# A nanobody against a bacterial nucleotidyltransferase domain, substitution by substitution

The starting design is a nanobody that lays its CDRs and part of its framework across a helix and neighbouring loops of a bacterial polymerase beta nucleotidyltransferase domain-containing protein.

Target: MISPDIRKTIMECAREFDVKAVWIFGSSLEDDSVAHDIDLAVEGISPELFFKFYARLFMALPKPVDLVDLSQDLPIASIIRAKGVSIYER

Starting design: QVQLQESGGGVVGPGGSLRLACAFSGRISGIRIAAWFRQTPGEERDFVAAIFVAMNATSYGDFVEGRFTITRDNAKNTVNLQMNFLKPEDTADYYCAAHVRISSSSSEKYWGQGTQVTVSS

A model of the two together, with the target as the first chain:
């Protein structure tokens, strides 16, 4: 699991961009000492704002971020919704 | 392991141009994201530009207003920032940063040392 400070930072960024939801998934659901990446998925963001949000997270977080846009028709979306943990919903 | 080194900073008059380069060295299996940030004394770093390699996408800070262009040069293994129509308010330390794949399950975030850009009136 990611640290409380990292979760708080992600939630603040999500609120700033008024996104619908954010999930953590993949290795980020496991022991934080093993995972080097923060695997996030976002819903309810325009394509233009998606990359600005990604850049904001890149700047604000101490670890590399993988950000997936669930508004796209991606094969992984159903897995993330089923297996991920929601950390922000408006 | 991976090192980022900026170059191309300097002093230029208002309306001038500079081209910054960020050179990657060391063990690189893939660049996922490369970006430029800038910082003035006493301020937090501002986002300037980013290239998201797998998504073939770029993004710019609002203050750029179409004046800067980020590109990737695979042959030289660099990420470049072309800065045109420079203004005194563009004066800052410019940093490149990257989200680099180290192994199949591991990535790291790296920062360069910075290069000073000064736009003097």
């Amino acid at each position: 699991m990611i640290s409380p400070d990292i979760r708080k930072t992600i939630m603040e960024c999500a609120r700033e961009f008024d996104v619908k939801a954010v999930w953590i998934f993949g290795s980020s659901l496991e022991d934080d000492s093993v995972a080097h990446d923060i695997d996030l998925a976002v819903e309810g963001i325009s394509p233009e704002l998606f990359f600005k949000f990604y850049a904001r997270l890149f700047m604000a977080l101490p670890k590399p971020v993988d950000l997936v846009d669930l508004s796209q028709d991606l094969p992984i979306a159903s897995i993330i919704r089923a297996k991920g943990v929601s950390i922000y919903e408006r | 392991q991976v090192q980022l080194q900026e170059s191309g900073g300097g002093v230029v008059g208002p309306g001038g141009s500079l081209r910054l380069a960020c050179a990657f060295s060391g063990r690189i299996s893939g660049i996922r994201i490369a970006a430029w940030f800038r910082q003035t004394p006493g301020e937090e770093r501002d986002f300037v530009a980013a290239i998201f390699v797998a998504m073939n996408a770029t993004s710019y800070g609002d203050f750029v207003e179409g004046r800067f262009t980020i590109t990737r040069d695979n042959a030289k293994n660099t990420v470049n920032l072309q800065m045109n129509f420079l203004k005194p308010e563009d004066t800052a330390d410019y940093y490149c940063a990257a989200h680099v794949r180290i192994s199949s399950s591991s990535s790291e975030k790296y920062w360069g040392q910075g290069t000073q850009v000064t736009v003097s009136s």

Numbering is sequential along each chain and follows no antibody scheme. The binder's CDR2 covers target Phe51 and Tyr54, while binder Ile33, Phe37, Ala97, His99 and Lys109 surround target Phe58. Salt bridges flank this hydrophobic patch, from binder Arg32 to target Asp37 and Asp66, and from binder Asp62 to target Lys52.

All structures and outcomes here are predictions, with no measurements behind them. Each trial is made from, and compared with, the best design so far, the working design.

## Trial 1: Arg32Lys/Ser104Pro

Arg32Lys/Ser104Pro is predicted to bind more tightly than the start and becomes the working design. Lysine keeps arginine's salt bridges to target Asp37 and Asp66, and binder Ser107 gains a hydrogen bond to that Asp37. Position 104 makes no lasting contact either way. Proline may steady CDR3, but the two effects cannot be separated.

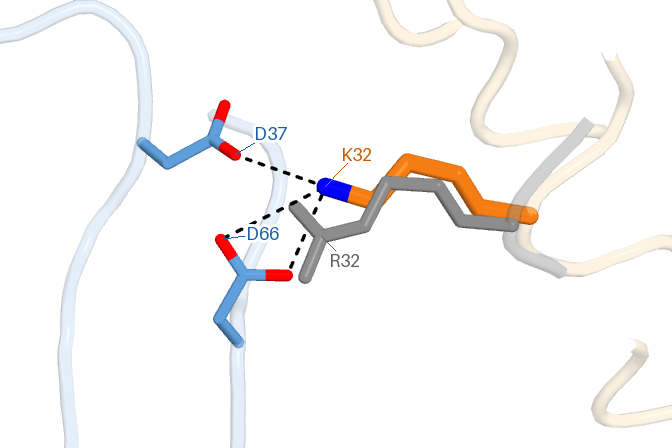
Arg32Lys, with the old side chain gray, the new one orange, and target Asp37 and Asp66 blue. Each close-up shows one of several predicted models, with close polar atoms joined by dashes; a bond that most other predictions lack is treated as absent in the text.

## Trial 2: Met55Gln/His99Ser

After Met55Gln/His99Ser, the binder is expected to gain affinity, and both are carried forward. Methionine lay against target Phe50, Phe51 and Tyr54, whereas glutamine keeps only Phe51. Serine just grazes target Phe58 and Pro64, where histidine packed. Meanwhile binder Phe52 reaches target Ala55, and binder Ser107 adds a backbone hydrogen bond to target Asp37 and contact with Pro64. Less bulk may let these neighbours settle closer.

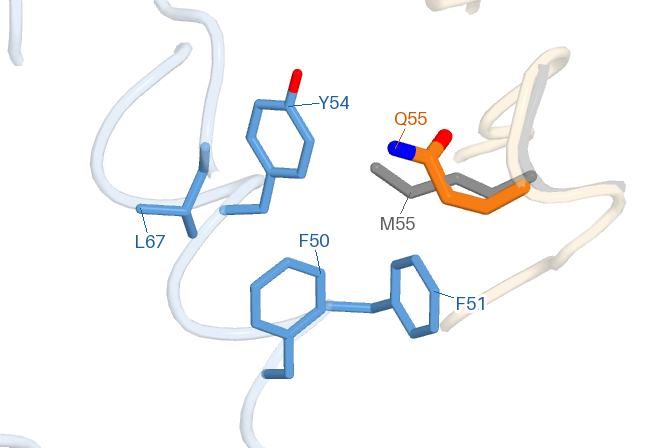
Met55Gln beside target Phe50, Phe51, Tyr54 and Leu67.

## Trial 3: Phe52Trp/Ala98Val

I'd call Phe52Trp/Ala98Val neutral for predicted binding, so the working design stays. Tryptophan covers target Phe51, Tyr54 and Ala55 as phenylalanine did, and valine, like alanine, only brushes target Phe58. Binder Trp111 picks up that ring without net benefit. Position 52 apparently has room for a larger aromatic.

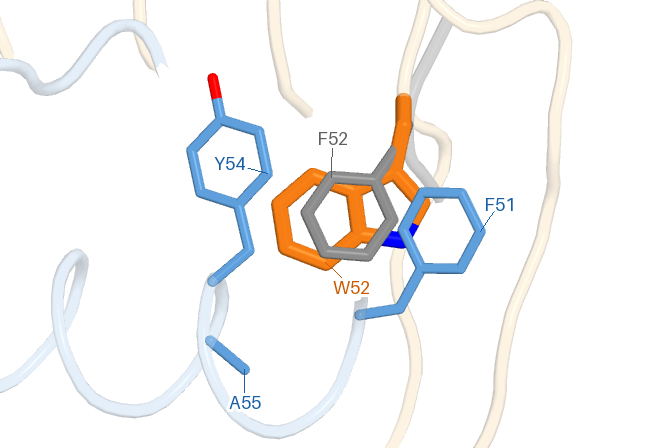
Phe52Trp with target Phe51, Tyr54 and Ala55.

## Trial 4: Ala98Ile/Ser99Tyr

In the Ala98Ile/Ser99Tyr variant, modelled recognition of the target is much poorer, and the pair is dropped. Position 98 still hardly reaches target Phe58, while tyrosine turns serine's glancing contact with Phe58 and Pro64 into real packing. I suspect the combined bulk strains CDR3, since the added contact evidently does not compensate.

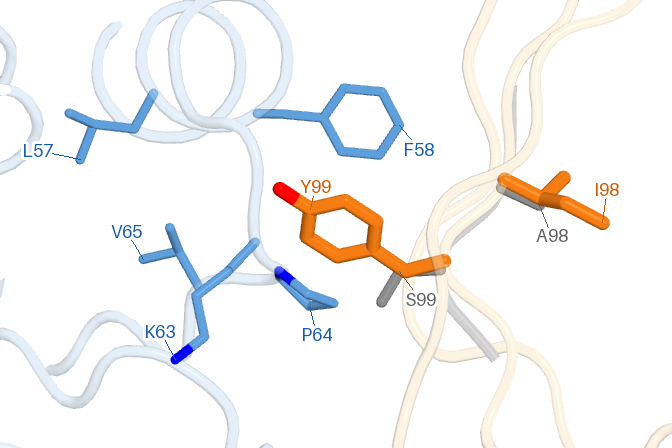
Ala98Ile/Ser99Tyr near target Phe58, Pro64 and Val65.

## Trial 5: Ile33Leu/Ala98Pro

Ile33Leu/Ala98Pro is a predicted setback and is not kept. Leucine retains isoleucine's contacts with target Tyr54 and Phe58, position 98 remains at the fringe of Phe58, and binder Ala35 now meets that ring. These contacts do not explain the loss, though proline could distort the base of CDR3.

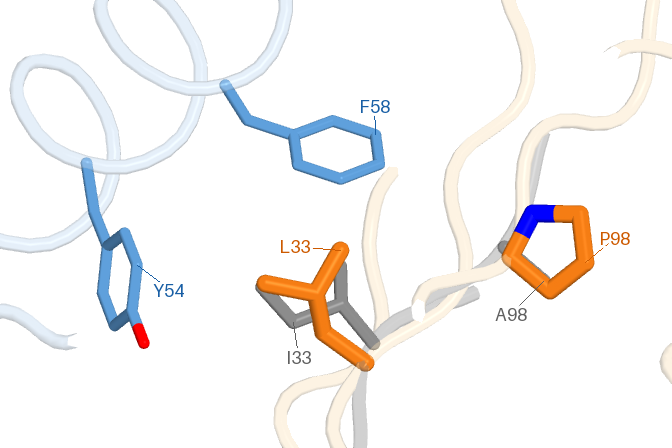
Ile33Leu/Ala98Pro with target Tyr54 and Phe58.

## Trial 6: Lys32Pro/Ser106Gly

Lys32Pro/Ser106Gly is computed to bind more loosely and is set aside. Proline gives up the salt bridges to target Asp37 and Asp66, and binder Ser107 loses a hydrogen bond to that Asp37. The faint contact at position 106 shifts from target Asp37 to His36. Taking a cation away from two carboxylates is the likeliest cost.

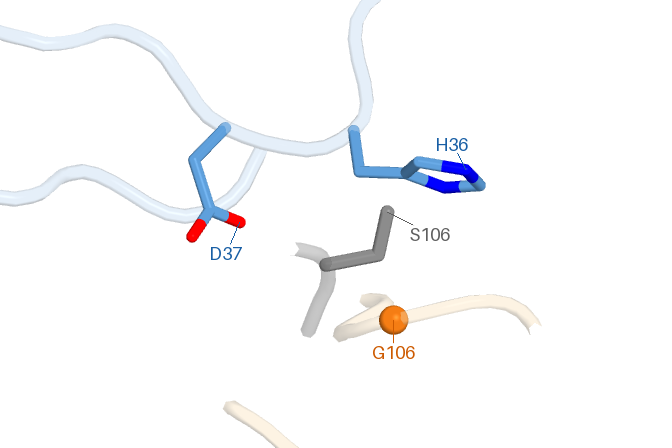
Ser106Gly near target His36 and Asp37.

## Trial 7: Ala57Trp/Glu108Ser

After Ala57Trp/Glu108Ser, a large loss of affinity is expected, and neither is kept. Alanine sat against target Phe51, and glutamate only skimmed target Pro64. The variant cannot be placed reliably, so its contacts are unknown. Tryptophan may simply be too large for a spot that suited a methyl group.

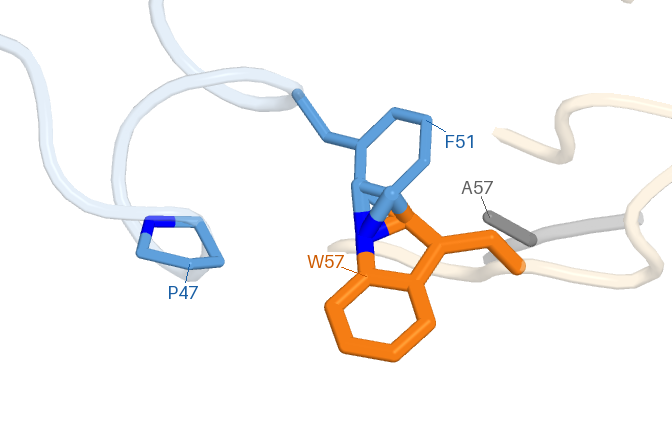
Ala57Trp with target Pro47 and Phe51.

## Trial 8: Phe52Arg/Ser59Asn

I'd call Phe52Arg/Ser59Asn a heavy loss for predicted binding, and it is discarded. Phenylalanine covered target Phe51, Tyr54 and Ala55, with serine also against Phe51, but now no convincing complex emerges. Burying a charge on that nonpolar surface is plausibly expensive, although asparagine may contribute.

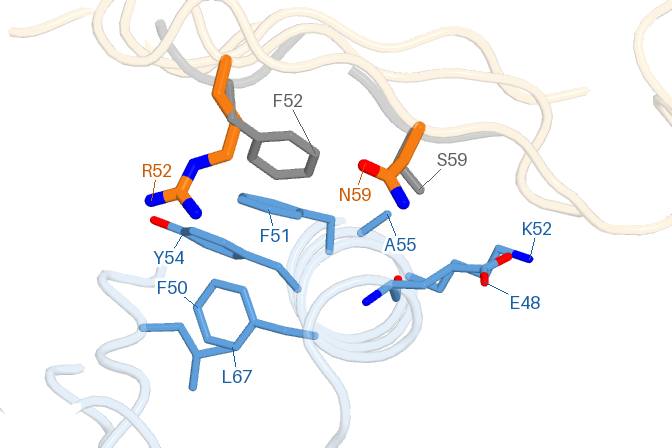
Phe52Arg/Ser59Asn laid onto the earlier design's pose, near target Phe51, Lys52, Tyr54 and Ala55.

## Trial 9: Ser59Trp/Lys109Arg

In the Ser59Trp/Lys109Arg variant, computed recognition is far poorer, and the working design stands. Serine rested on target Phe51, while lysine lay along target Phe58 and hydrogen-bonded to the backbone of Phe58 and Leu61. With no dependable binding mode to inspect, I can only suggest that tryptophan crowds the helix or that arginine's broad head fits lysine's site badly.

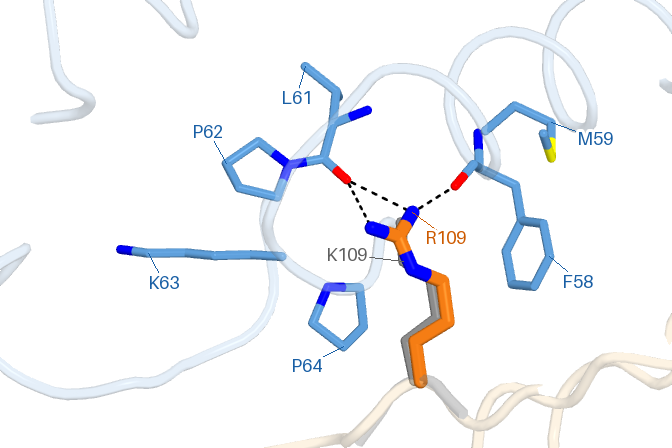
Lys109Arg beside target Phe58, Leu61 and Pro64.

## Trial 10: Ser99Gly/Lys109Gln

Ser99Gly/Lys109Gln is predicted to be a major setback and is dropped. Glutamine keeps the packing and backbone hydrogen bond at target Phe58 and adds contact with Pro64, but loses the bond to Leu61. Glycine, like serine, scarcely meets target Phe58 and Pro64. Lysine's charge probably suits the carbonyls at the helix end, and glycine may also slacken CDR3.

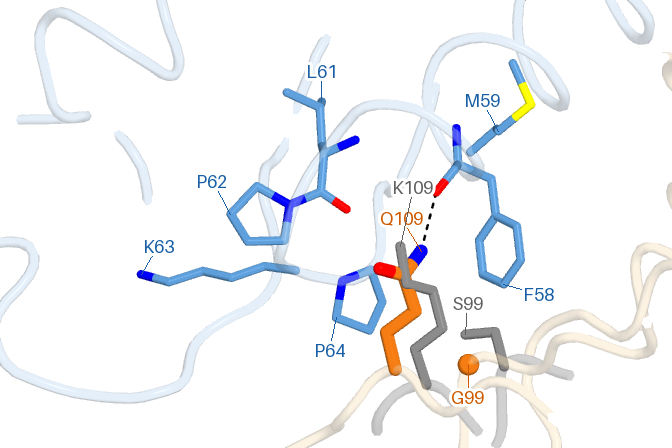
Ser99Gly/Lys109Gln with target Phe58, Leu61 and Pro64.

## Trial 11: Ala54Glu/Ile102Leu

Ala54Glu/Ile102Leu is about level with the working design in predicted affinity and is not adopted. Neither position holds a contact before or after, which may explain the tolerance. Elsewhere, binder Ala35 gains target Phe58, while binder Ser107 loses its backbone hydrogen bond to target Asp37.

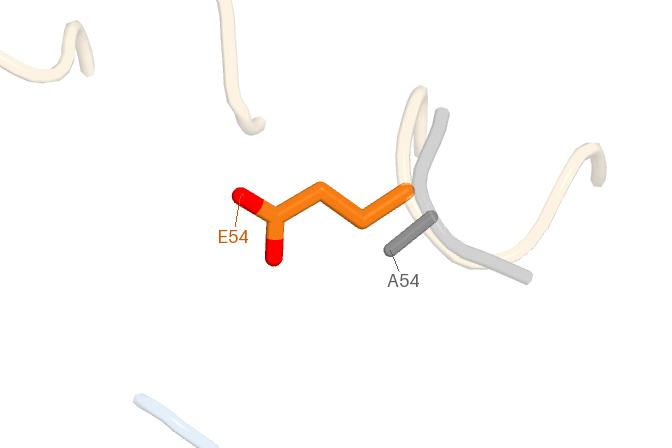
Ala54Glu, with no target residue near enough to draw.

## Trial 12: Ala54Val/Thr58Ile

After Ala54Val/Thr58Ile, the binder is expected to gain affinity, and this becomes the working design. Neither CDR2 position engages the target consistently, with the old side chains or the new. Binder Trp111 comes onto target Phe58 as binder Ser59 leaves target Phe51. The benefit looks indirect, perhaps a small change in how the nanobody sits.

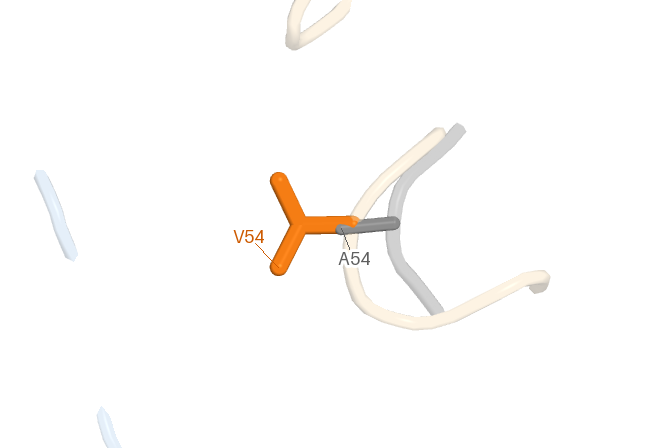
Ala54Val, with no target residue within drawing range.

## Trial 13: Ser106Pro/Glu108Asn

I'd call Ser106Pro/Glu108Asn a loss for modelled binding, and it is left behind. Serine brushed target Ala35 and Asp37, whereas proline presses against His36. Position 108 still skims target Pro64, which binder Lys109 now contacts. However, binder Ser107 loses its backbone hydrogen bond to target Asp37, and binder Trp111 leaves target Phe58, suggesting that the loop shifts unfavorably.

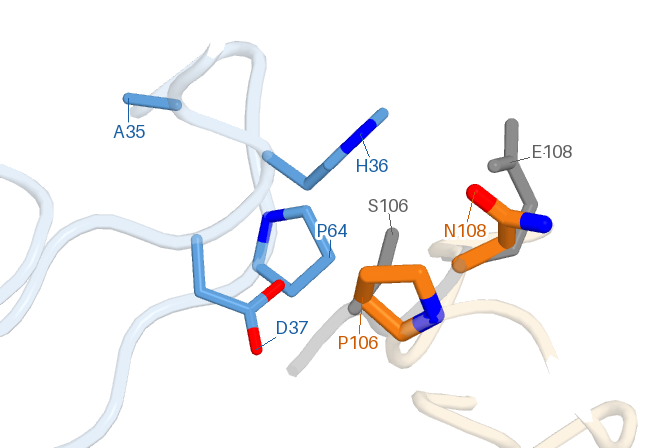
Ser106Pro/Glu108Asn near target Ala35, His36, Asp37 and Pro64.

## Trial 14: Ser105Thr/Ser107Thr

In the Ser105Thr/Ser107Thr variant, predicted recognition is intact but no better, so the serines stay. Position 105 loses its light touch on target His36 and Asp37. Binder Thr107 keeps target Pro64 but forfeits serine's hydrogen bonding to Asp37, and binder Trp111 comes off target Phe58. Those interactions seem dispensable here.

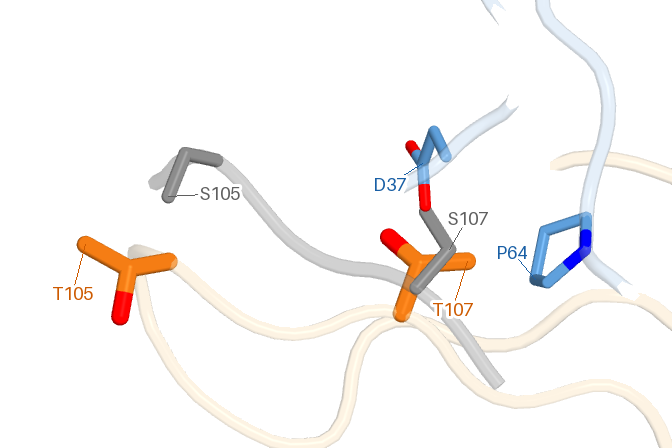
Ser105Thr/Ser107Thr with target Asp37 and Pro64.

## Trial 15: Phe52Glu/Ser106Arg

Phe52Glu/Ser106Arg is computed to be a severe setback and is discarded. Phenylalanine lay on target Phe51 and Tyr54, and serine grazed target Ala35 and Asp37. The variant finds no trustworthy placement. A carboxylate facing those aromatic rings is my main suspect, though arginine's share is unknown.

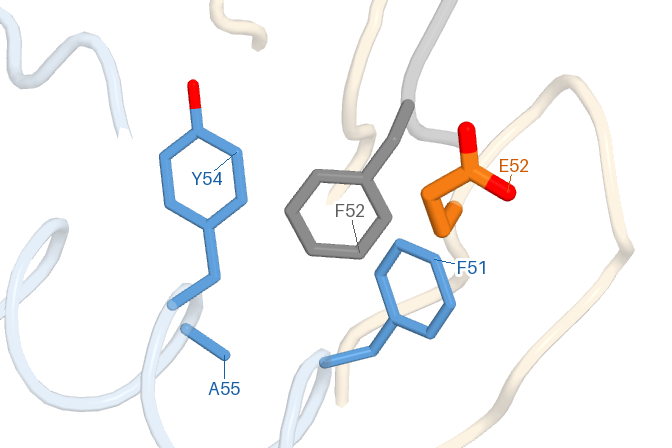
Phe52Glu with target Phe51, Tyr54 and Ala55.

## Trial 16: Phe52Tyr/Ser105Asp

Phe52Tyr/Ser105Asp is predicted to bind more loosely and is not kept. Tyrosine preserves the packing against target Phe51 and Tyr54 and adds a hydrogen bond to the Phe51 backbone, while binder Lys109 gains target Pro64. Aspartate loses serine's slight contact with target His36 but stays near Asp37. Charge repulsion there, or the cost of burying tyrosine's hydroxyl, could outweigh the gains.

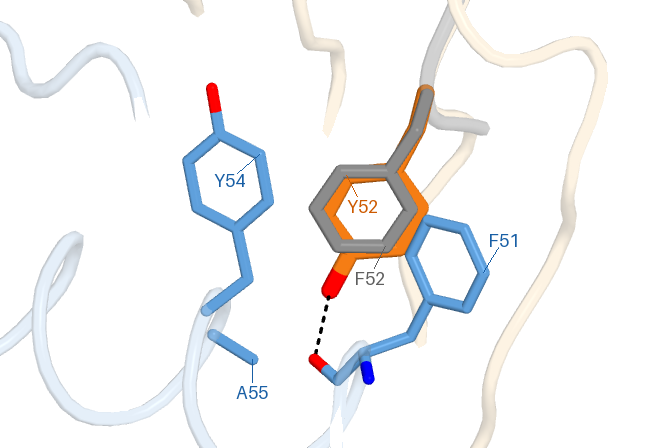
Phe52Tyr beside target Phe51, Tyr54 and Ala55.

## Trial 17: Phe52Ile/Ser99Met

After Phe52Ile/Ser99Met, expected affinity falls sharply, and the working design stands. Isoleucine still meets target Phe51 and Tyr54. Methionine packs against target Pro64 and Val65, where serine only brushed Phe58 and Pro64. Binder Phe37, Ser59 and Asp62 gain contacts along the helix, but binder Ile33 loses target Phe58 and binder Gln55 loses target Phe51. Bulk at 99 or the missing ring at 52 may shift the whole interface.

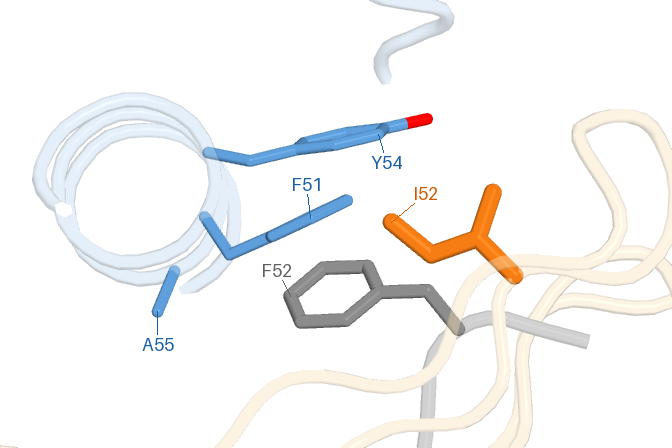
Phe52Ile near target Phe51, Tyr54 and Ala55.

## The resulting design

The best design comes from trial 12 and carries Arg32Lys/Ala54Val/Met55Gln/Thr58Ile/His99Ser/Ser104Pro. It is predicted to bind far better than the start, with a confidently modelled interface.

Final design: QVQLQESGGGVVGPGGSLRLACAFSGRISGIKIAAWFRQTPGEERDFVAAIFVVQNAISYGDFVEGRFTITRDNAKNTVNLQMNFLKPEDTADYYCAASVRISPSSSEKYWGQGTQVTVSS

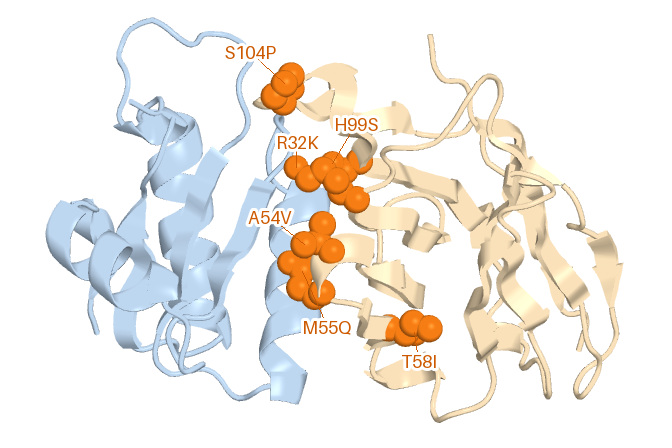
The whole final complex, with the target pale blue, the binder pale orange and the substituted side chains as orange spheres.

## What this target wants

The predictions favor nonpolar cover for the target's helix. Binder Ile33, Phe37, Ala97 and Trp111 gather around target Phe58, while an aromatic at binder position 52, phenylalanine or tryptophan, covers target Phe51 and Tyr54. Around this core they favor a binder cation at 32 for target Asp37 and Asp66, and lysine at 109 for the backbone of target Phe58 and Leu61. Binder Asp62, never varied, pairs with target Lys52.

On the binder, the favored designs keep alanine at 57 and serine at 59 and 99, and the best adds Val54 and Ile58 outside the contact surface. The predictions argue against charge at 52, bulk at 57, 59 or 99, proline at 32 or 98, and replacing Lys109. Because every substitution came with a partner, each of these preferences remains an inference.